Client: The target is a bacterial carrier domain-containing protein: MQDRIQDIIIHSLKELNEELEKVELENPTIETRLYGVDGVLDSLALVTLITDLEEKISEEFGKNITLADERAMSQRRSPFRDVKSLVEYIEILLKEENDE

The starting nanobody, numbered sequentially like the target, is: QVQLQESGGGLVAAGGSLRLSCAASGNISSVQLVGWYRQAPGKERELVASITSDGYTNYADSVKGRFTISRDNAKNTVYLAMASLKPEDTAVYYCAAREYYFDDDNYNVFPLYQYWGQGTQVTVSS

Here is the predicted structure of the unmutated complex.
């Protein structure tokens, strides 16, 4: 699950980088910083990424998720800080729909 | 309050073109994202394209190269130019607008409001 989520995120970052043209996003990794201090995304680039990921994750896993949610605020660490944090958060969201 | 009104839908032959419009009114100064979504009969609503207030765009893979999203800030209107239309593009198309709050100090973002139009039908005949 995490490997599939990571591949989607990396692909989306490379697509976004066609507009951003950041060296840091030419070969993104699990450690790539996203939003915040030392992050490569400004607020509108982050919103663009979130919108793309909500669509792609829903297609891949057949589940609707919302990344920009009050739940993201309640995490001890922001899911938007880096790729690793975002992978872990998306996995949490996907597993919660299976909790019946 | 934000009001959205879609227009430009209709019946078109496969391979044809349409341009959808989403006119926004009300207190729109804080809207950061406008998107087009579509829902075909028996399917879930899906993102087609979105554009931010700074002009960052995003497209579903199924429409890349055929659809173009754009905005006219003077008219507060977002457009979806649709070319090379296919029967699979048949759906009700919805405009949506979103407001977010950005907490730069904590590396976080959360939604404030989301607004939807009533939809416009696009039908592509084979």

Consultant: Every structure and binding outcome here comes from computation, not measurement.

Client: What does D54M do in the binder's CDR2?

Consultant: Predicted binding is unchanged, so we keep the starting design. Methionine rests against target L44, as aspartate does. Elsewhere, the backbone of binder T57 gains a hydrogen bond to target E19, while binder Y107 loses contact with target R81.

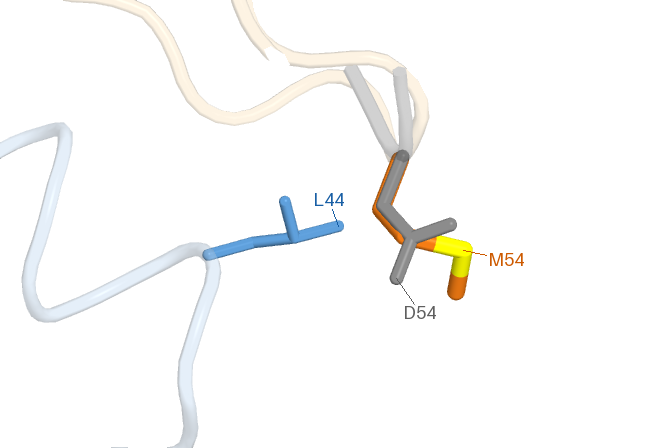
D54M beside target L44, with the old side chain in gray, the new one in orange and target residues in blue. The close-ups each come from a single predicted structure, whose polar contacts are dashed; a bond that most other predictions lack is treated as absent in the text.

Client: And F102Y, in CDR3?

Consultant: Predicted binding is sharply reduced. Binder F102 lies against target S43 and V47, whereas the mutant cannot be placed reliably. Tyrosine adds only a hydroxyl, which suggests this spot lacks room or a partner for a polar tip.

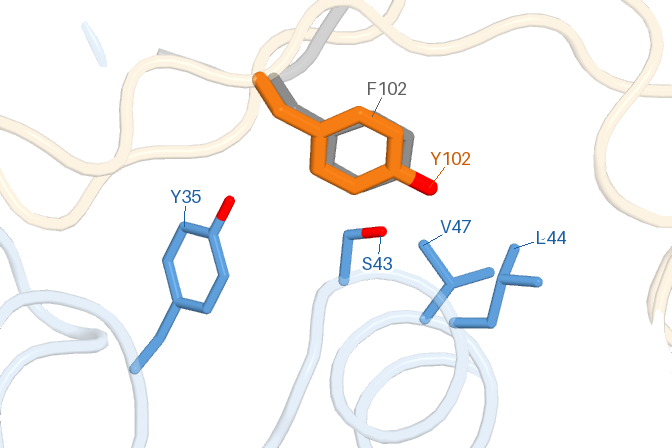
F102Y with target Y35, S43, L44 and V47.

Client: How does L33A fare in CDR1?

Consultant: It greatly reduces predicted binding. The leucine covers target V47 and T51, and with alanine no dependable complex emerges. A methyl group is probably too short to fill that space.

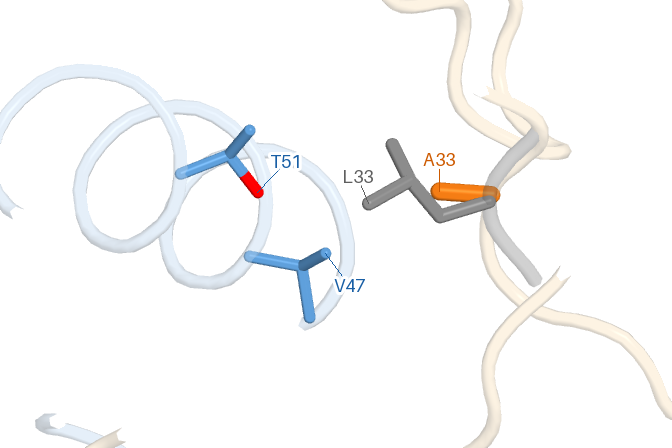
L33A overlaid on the earlier pose, with target V47 and T51.

Client: What about Y100H in CDR3?

Consultant: Predicted binding is much reduced. Binder Y100 sits on target V47 and A68, but the mutant's position is uncertain. Histidine's smaller, more polar ring is likely a poor match for these nonpolar residues.

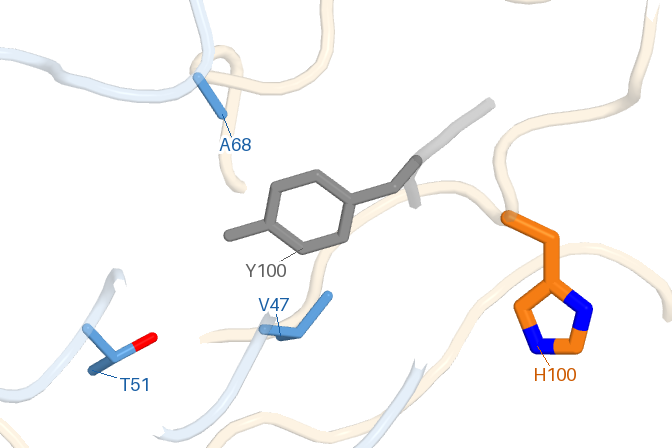
Y100H overlaid on the earlier pose, with target V47, T51 and A68.

Client: What happens with N108G, in the same loop?

Consultant: Predicted binding is about the same, and the starting design stays. The asparagine's hydrogen bond to the backbone of target A72 disappears, and glycine only grazes target Y35 and M73. New contacts, from binder T57 to target E19 and binder F110 to target E70, may compensate.

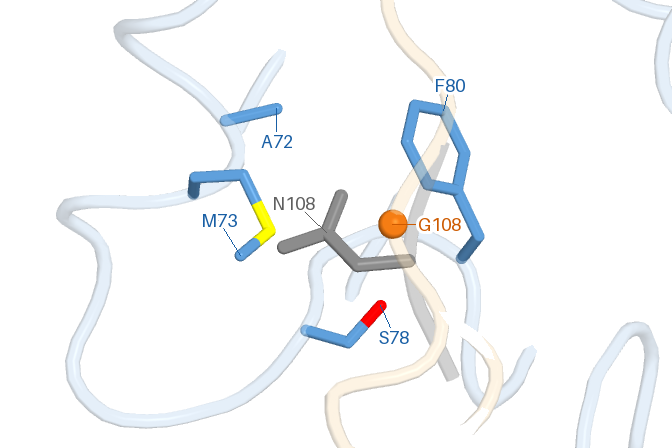
N108G with target A72, M73, S78 and F80.

Client: And F102E?

Consultant: This mutant shows a large reduction in predicted binding and has no reliable placement. It swaps the ring lying on target S43 and V47 for a charge. Together with tyrosine, it suggests the position wants a wholly nonpolar side chain.

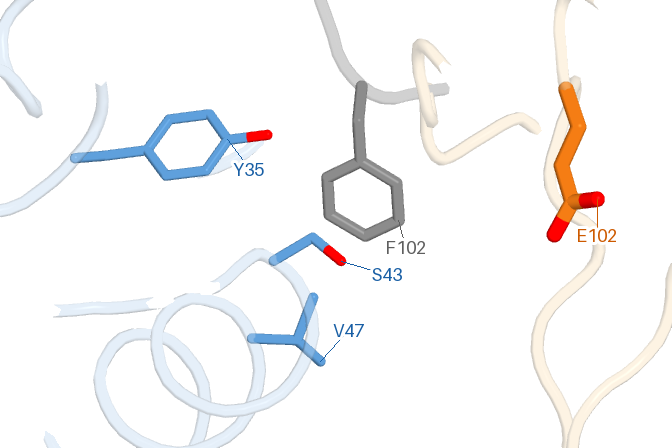
F102E overlaid on the earlier pose, with target Y35, S43 and V47.

Client: What does P111L do in CDR3?

Consultant: Predicted binding is greatly improved, making this the best design so far. Proline rests on target A68 and D69, whereas leucine forms a backbone-to-backbone hydrogen bond with A68. Proline has no amide hydrogen to donate, so the benefit may come from freeing the backbone more than from leucine's side chain.

Binder N108 also gains contact with target M73, binder V109 with target A68, and binder T57 with target E19. The binder loses the contacts of its L33, E44 and Y107 with target T51, N64 and R81, respectively.

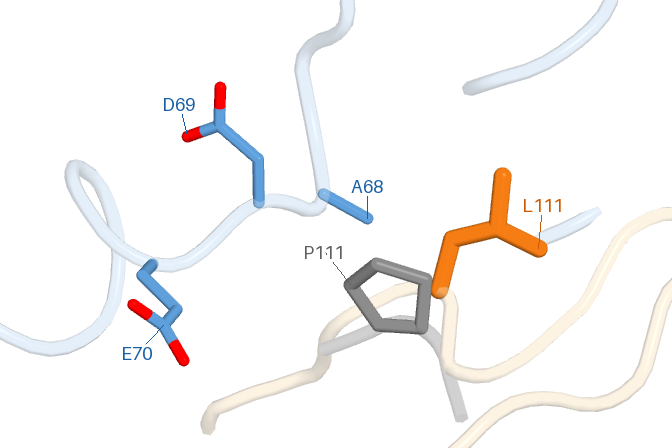
P111L with target A68, D69 and E70.

Client: With P111L carried forward, what about V109Y?

Consultant: Predicted binding is heavily reduced. This CDR3 valine nestles among target L46, A68 and F80, and the mutant finds no convincing fit. Tyrosine is probably too bulky, and perhaps too polar, for that hydrophobic patch.

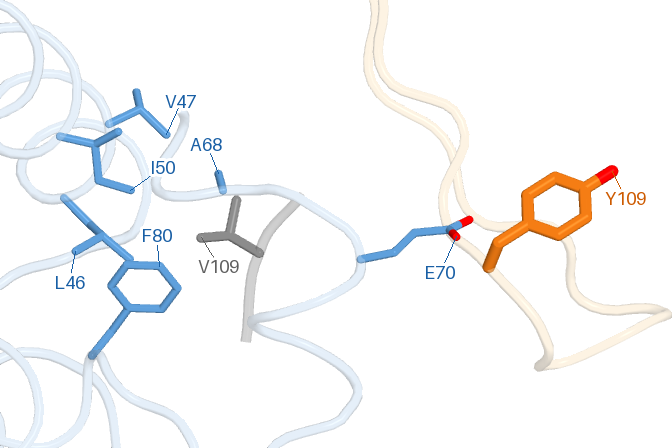
V109Y overlaid on the earlier pose, with target L46, V47, I50, A68, E70 and F80.

Client: How does N108G behave alongside P111L?

Consultant: Again predicted binding is unchanged, so N108 stays. Here asparagine hydrogen-bonds to the backbone of target A72 and leans on A72, M73 and F80, while glycine just brushes target Y35 and M73. Binder F110 picks up target E70, and binder V109 loses target A68. The asparagine looks dispensable despite its contacts.

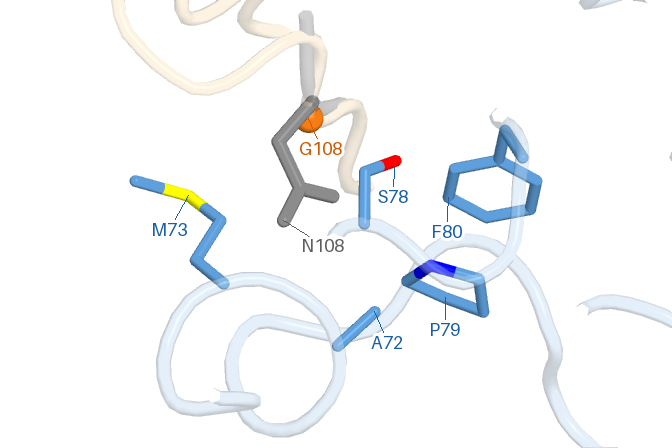
N108G with target A72, M73, S78, P79 and F80.

Client: And S53G in CDR2?

Consultant: It leaves predicted binding level with the best design so far. Serine and glycine both hardly reach target L44, so there seems little to lose.

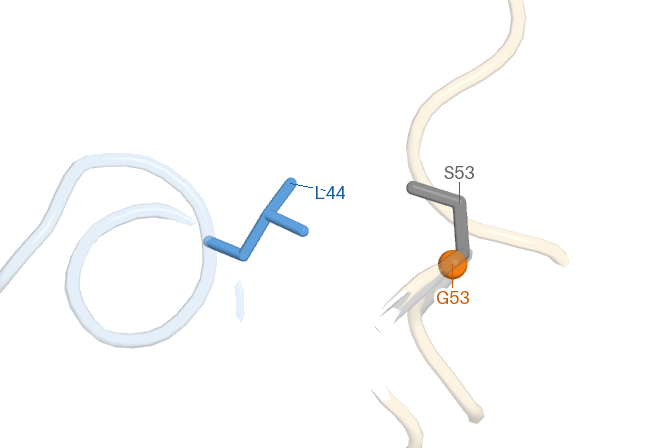
S53G beside target L44.

Client: What about D54N?

Consultant: Predicted binding is improved, and this becomes the best design so far. In the P111L design, binder D54 lies close to the negatively charged target D42. Asparagine keeps the contact with target L44 and presumably relieves that repulsion, although binder N108 loses contact with target M73. D54M also removes the charge, but in the starting design, where that close approach is not seen.

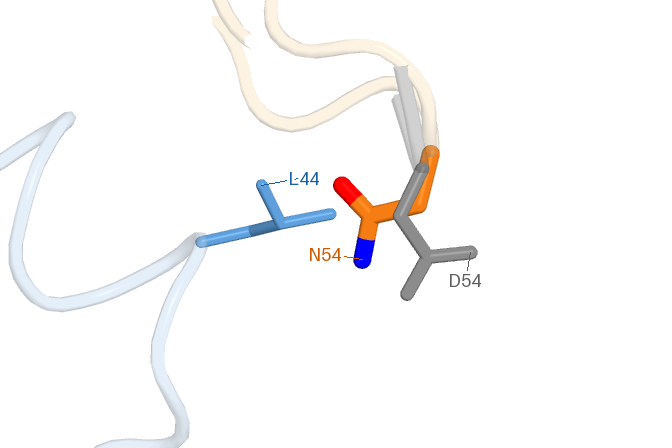
D54N beside target L44.

Client: With P111L+D54N in place, what does D104P do?

Consultant: Predicted binding is essentially unchanged, so we keep the aspartate. This CDR3 residue only skims target Y35, and proline makes no lasting contact. Binder N108 regains target M73, while binder R98 loses a hydrogen bond to target T51.

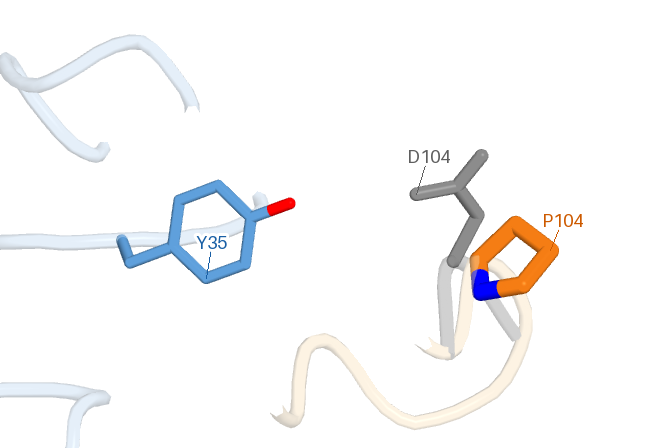
D104P beside target Y35.

Client: And Q32N in CDR1?

Consultant: There is no real change in predicted binding, and Q32 stays. Glutamine rests on target L44, which the shorter asparagine scarcely reaches. That contact apparently contributes little.

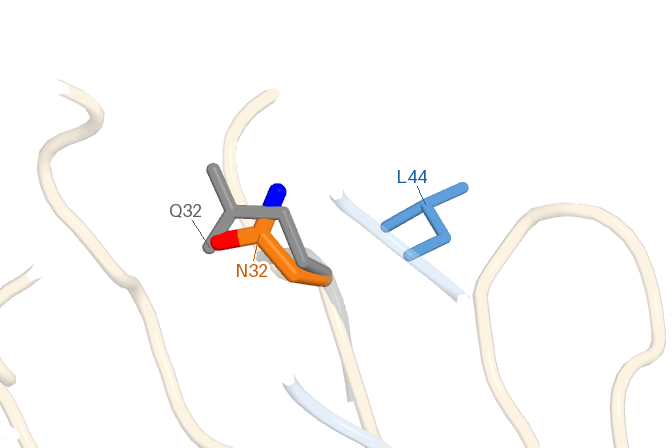
Q32N beside target L44.

Client: How does L33F fare?

Consultant: Predicted binding holds steady, so leucine stays. Phenylalanine covers the same target residues, V47 and T51. Binder Y56 gains packing against target D42, and binder E46 is no longer near the like-charged target E55, but binder R98 loses its bond to target T51. Set beside alanine, this suggests the position needs hydrophobic bulk, with some freedom of shape.

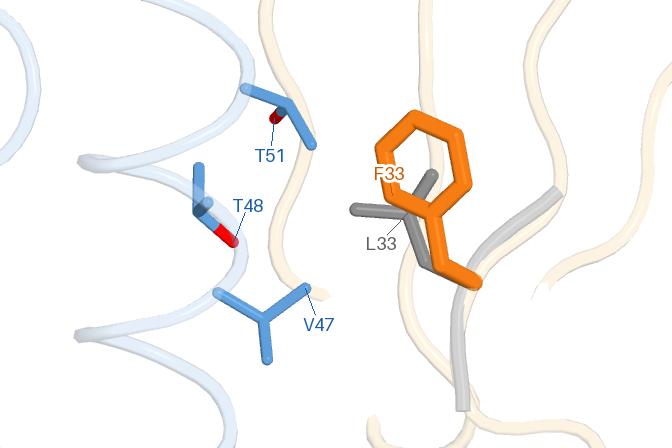
L33F with target V47, T48 and T51.

Client: What about V109I?

Consultant: Predicted binding is unchanged, and we keep valine. Isoleucine retains target L46, A68 and F80 and also reaches target I50, while binder R98 loses its bond to target T51. The patch seems to accept an extra carbon without rewarding it.

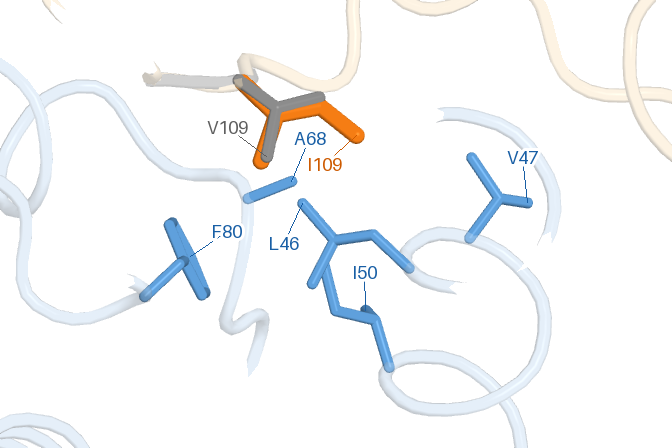
V109I with target L46, V47, I50, A68 and F80.

Client: And S53V?

Consultant: The mutant matches the best design so far in predicted binding and is not adopted. Valine settles against target L44, which serine hardly touches, yet the added contact brings no evident benefit.

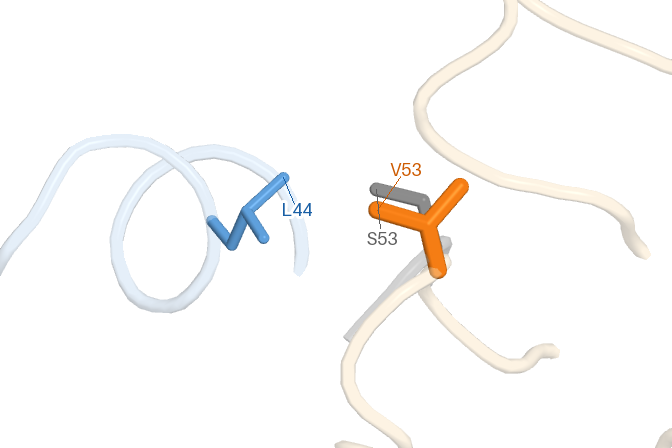
S53V beside target L44.

Client: What does Y100F do?

Consultant: Predicted binding stays about the same, so Y100 remains. Phenylalanine keeps the contacts with target V47 and A68. Binder N108 gains target M73, and binder V109 loses target A68. Given the histidine result, the six-membered ring appears to matter and the hydroxyl does not.

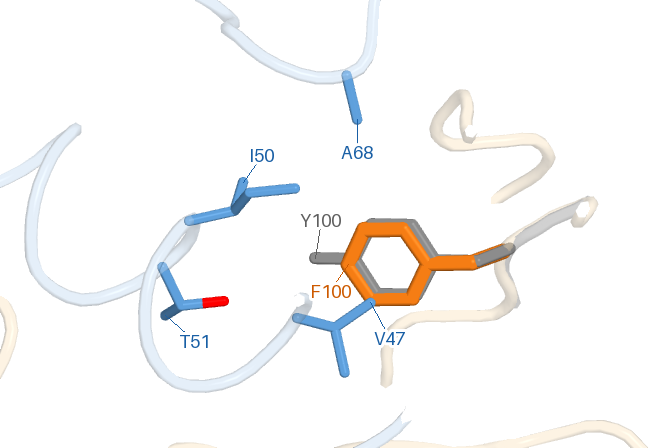
Y100F with target V47, I50, T51 and A68.

Client: And D103S in CDR3?

Consultant: Predicted binding is unchanged, and D103 stays. Neither side chain holds a steady contact with the target. Binder N108 gains packing on target M73 and S78, to no apparent effect.

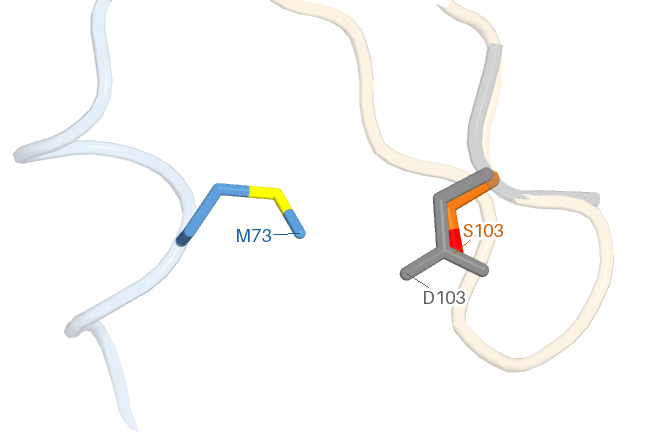
D103S beside target M73.

Client: Which design is best overall?

Consultant: P111L+D54N, with greatly improved predicted binding over the start and a confidently modelled interface: QVQLQESGGGLVAAGGSLRLSCAASGNISSVQLVGWYRQAPGKERELVASITSNGYTNYADSVKGRFTISRDNAKNTVYLAMASLKPEDTAVYYCAAREYYFDDDNYNVFLLYQYWGQGTQVTVSS

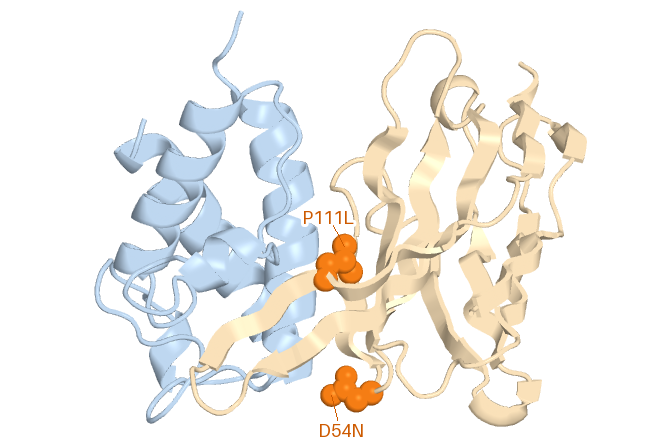
The final complex, with the target in pale blue, the binder in pale orange and the side chains that differ from the start as orange spheres.

Client: So what does this target want from a binder?

Consultant: The predictions favor hydrophobic cover around target V47: leucine or phenylalanine at binder position 33, tyrosine or phenylalanine at 100, and phenylalanine at 102. Binder position 109 suits valine or isoleucine against target L46, A68 and F80. They also favor a backbone at binder 111 that can hydrogen-bond with target A68, as leucine's does, and a neutral asparagine at binder 54 near target D42.

The modelled interface also includes binder Y56 over target L44 and its neighbors, binder Y107 against target Y35 to V37, and salt bridges from binder R98 and K64 to target E54 and E15, though no replacement tests these. Binder positions 32, 53, 103, 104 and 108 tolerate the replacements tried.

In the binder, the predictions argue against alanine at 33, histidine at 100, a hydroxyl or charge at 102, tyrosine at 109, proline at 111 and a negative charge close to target D42.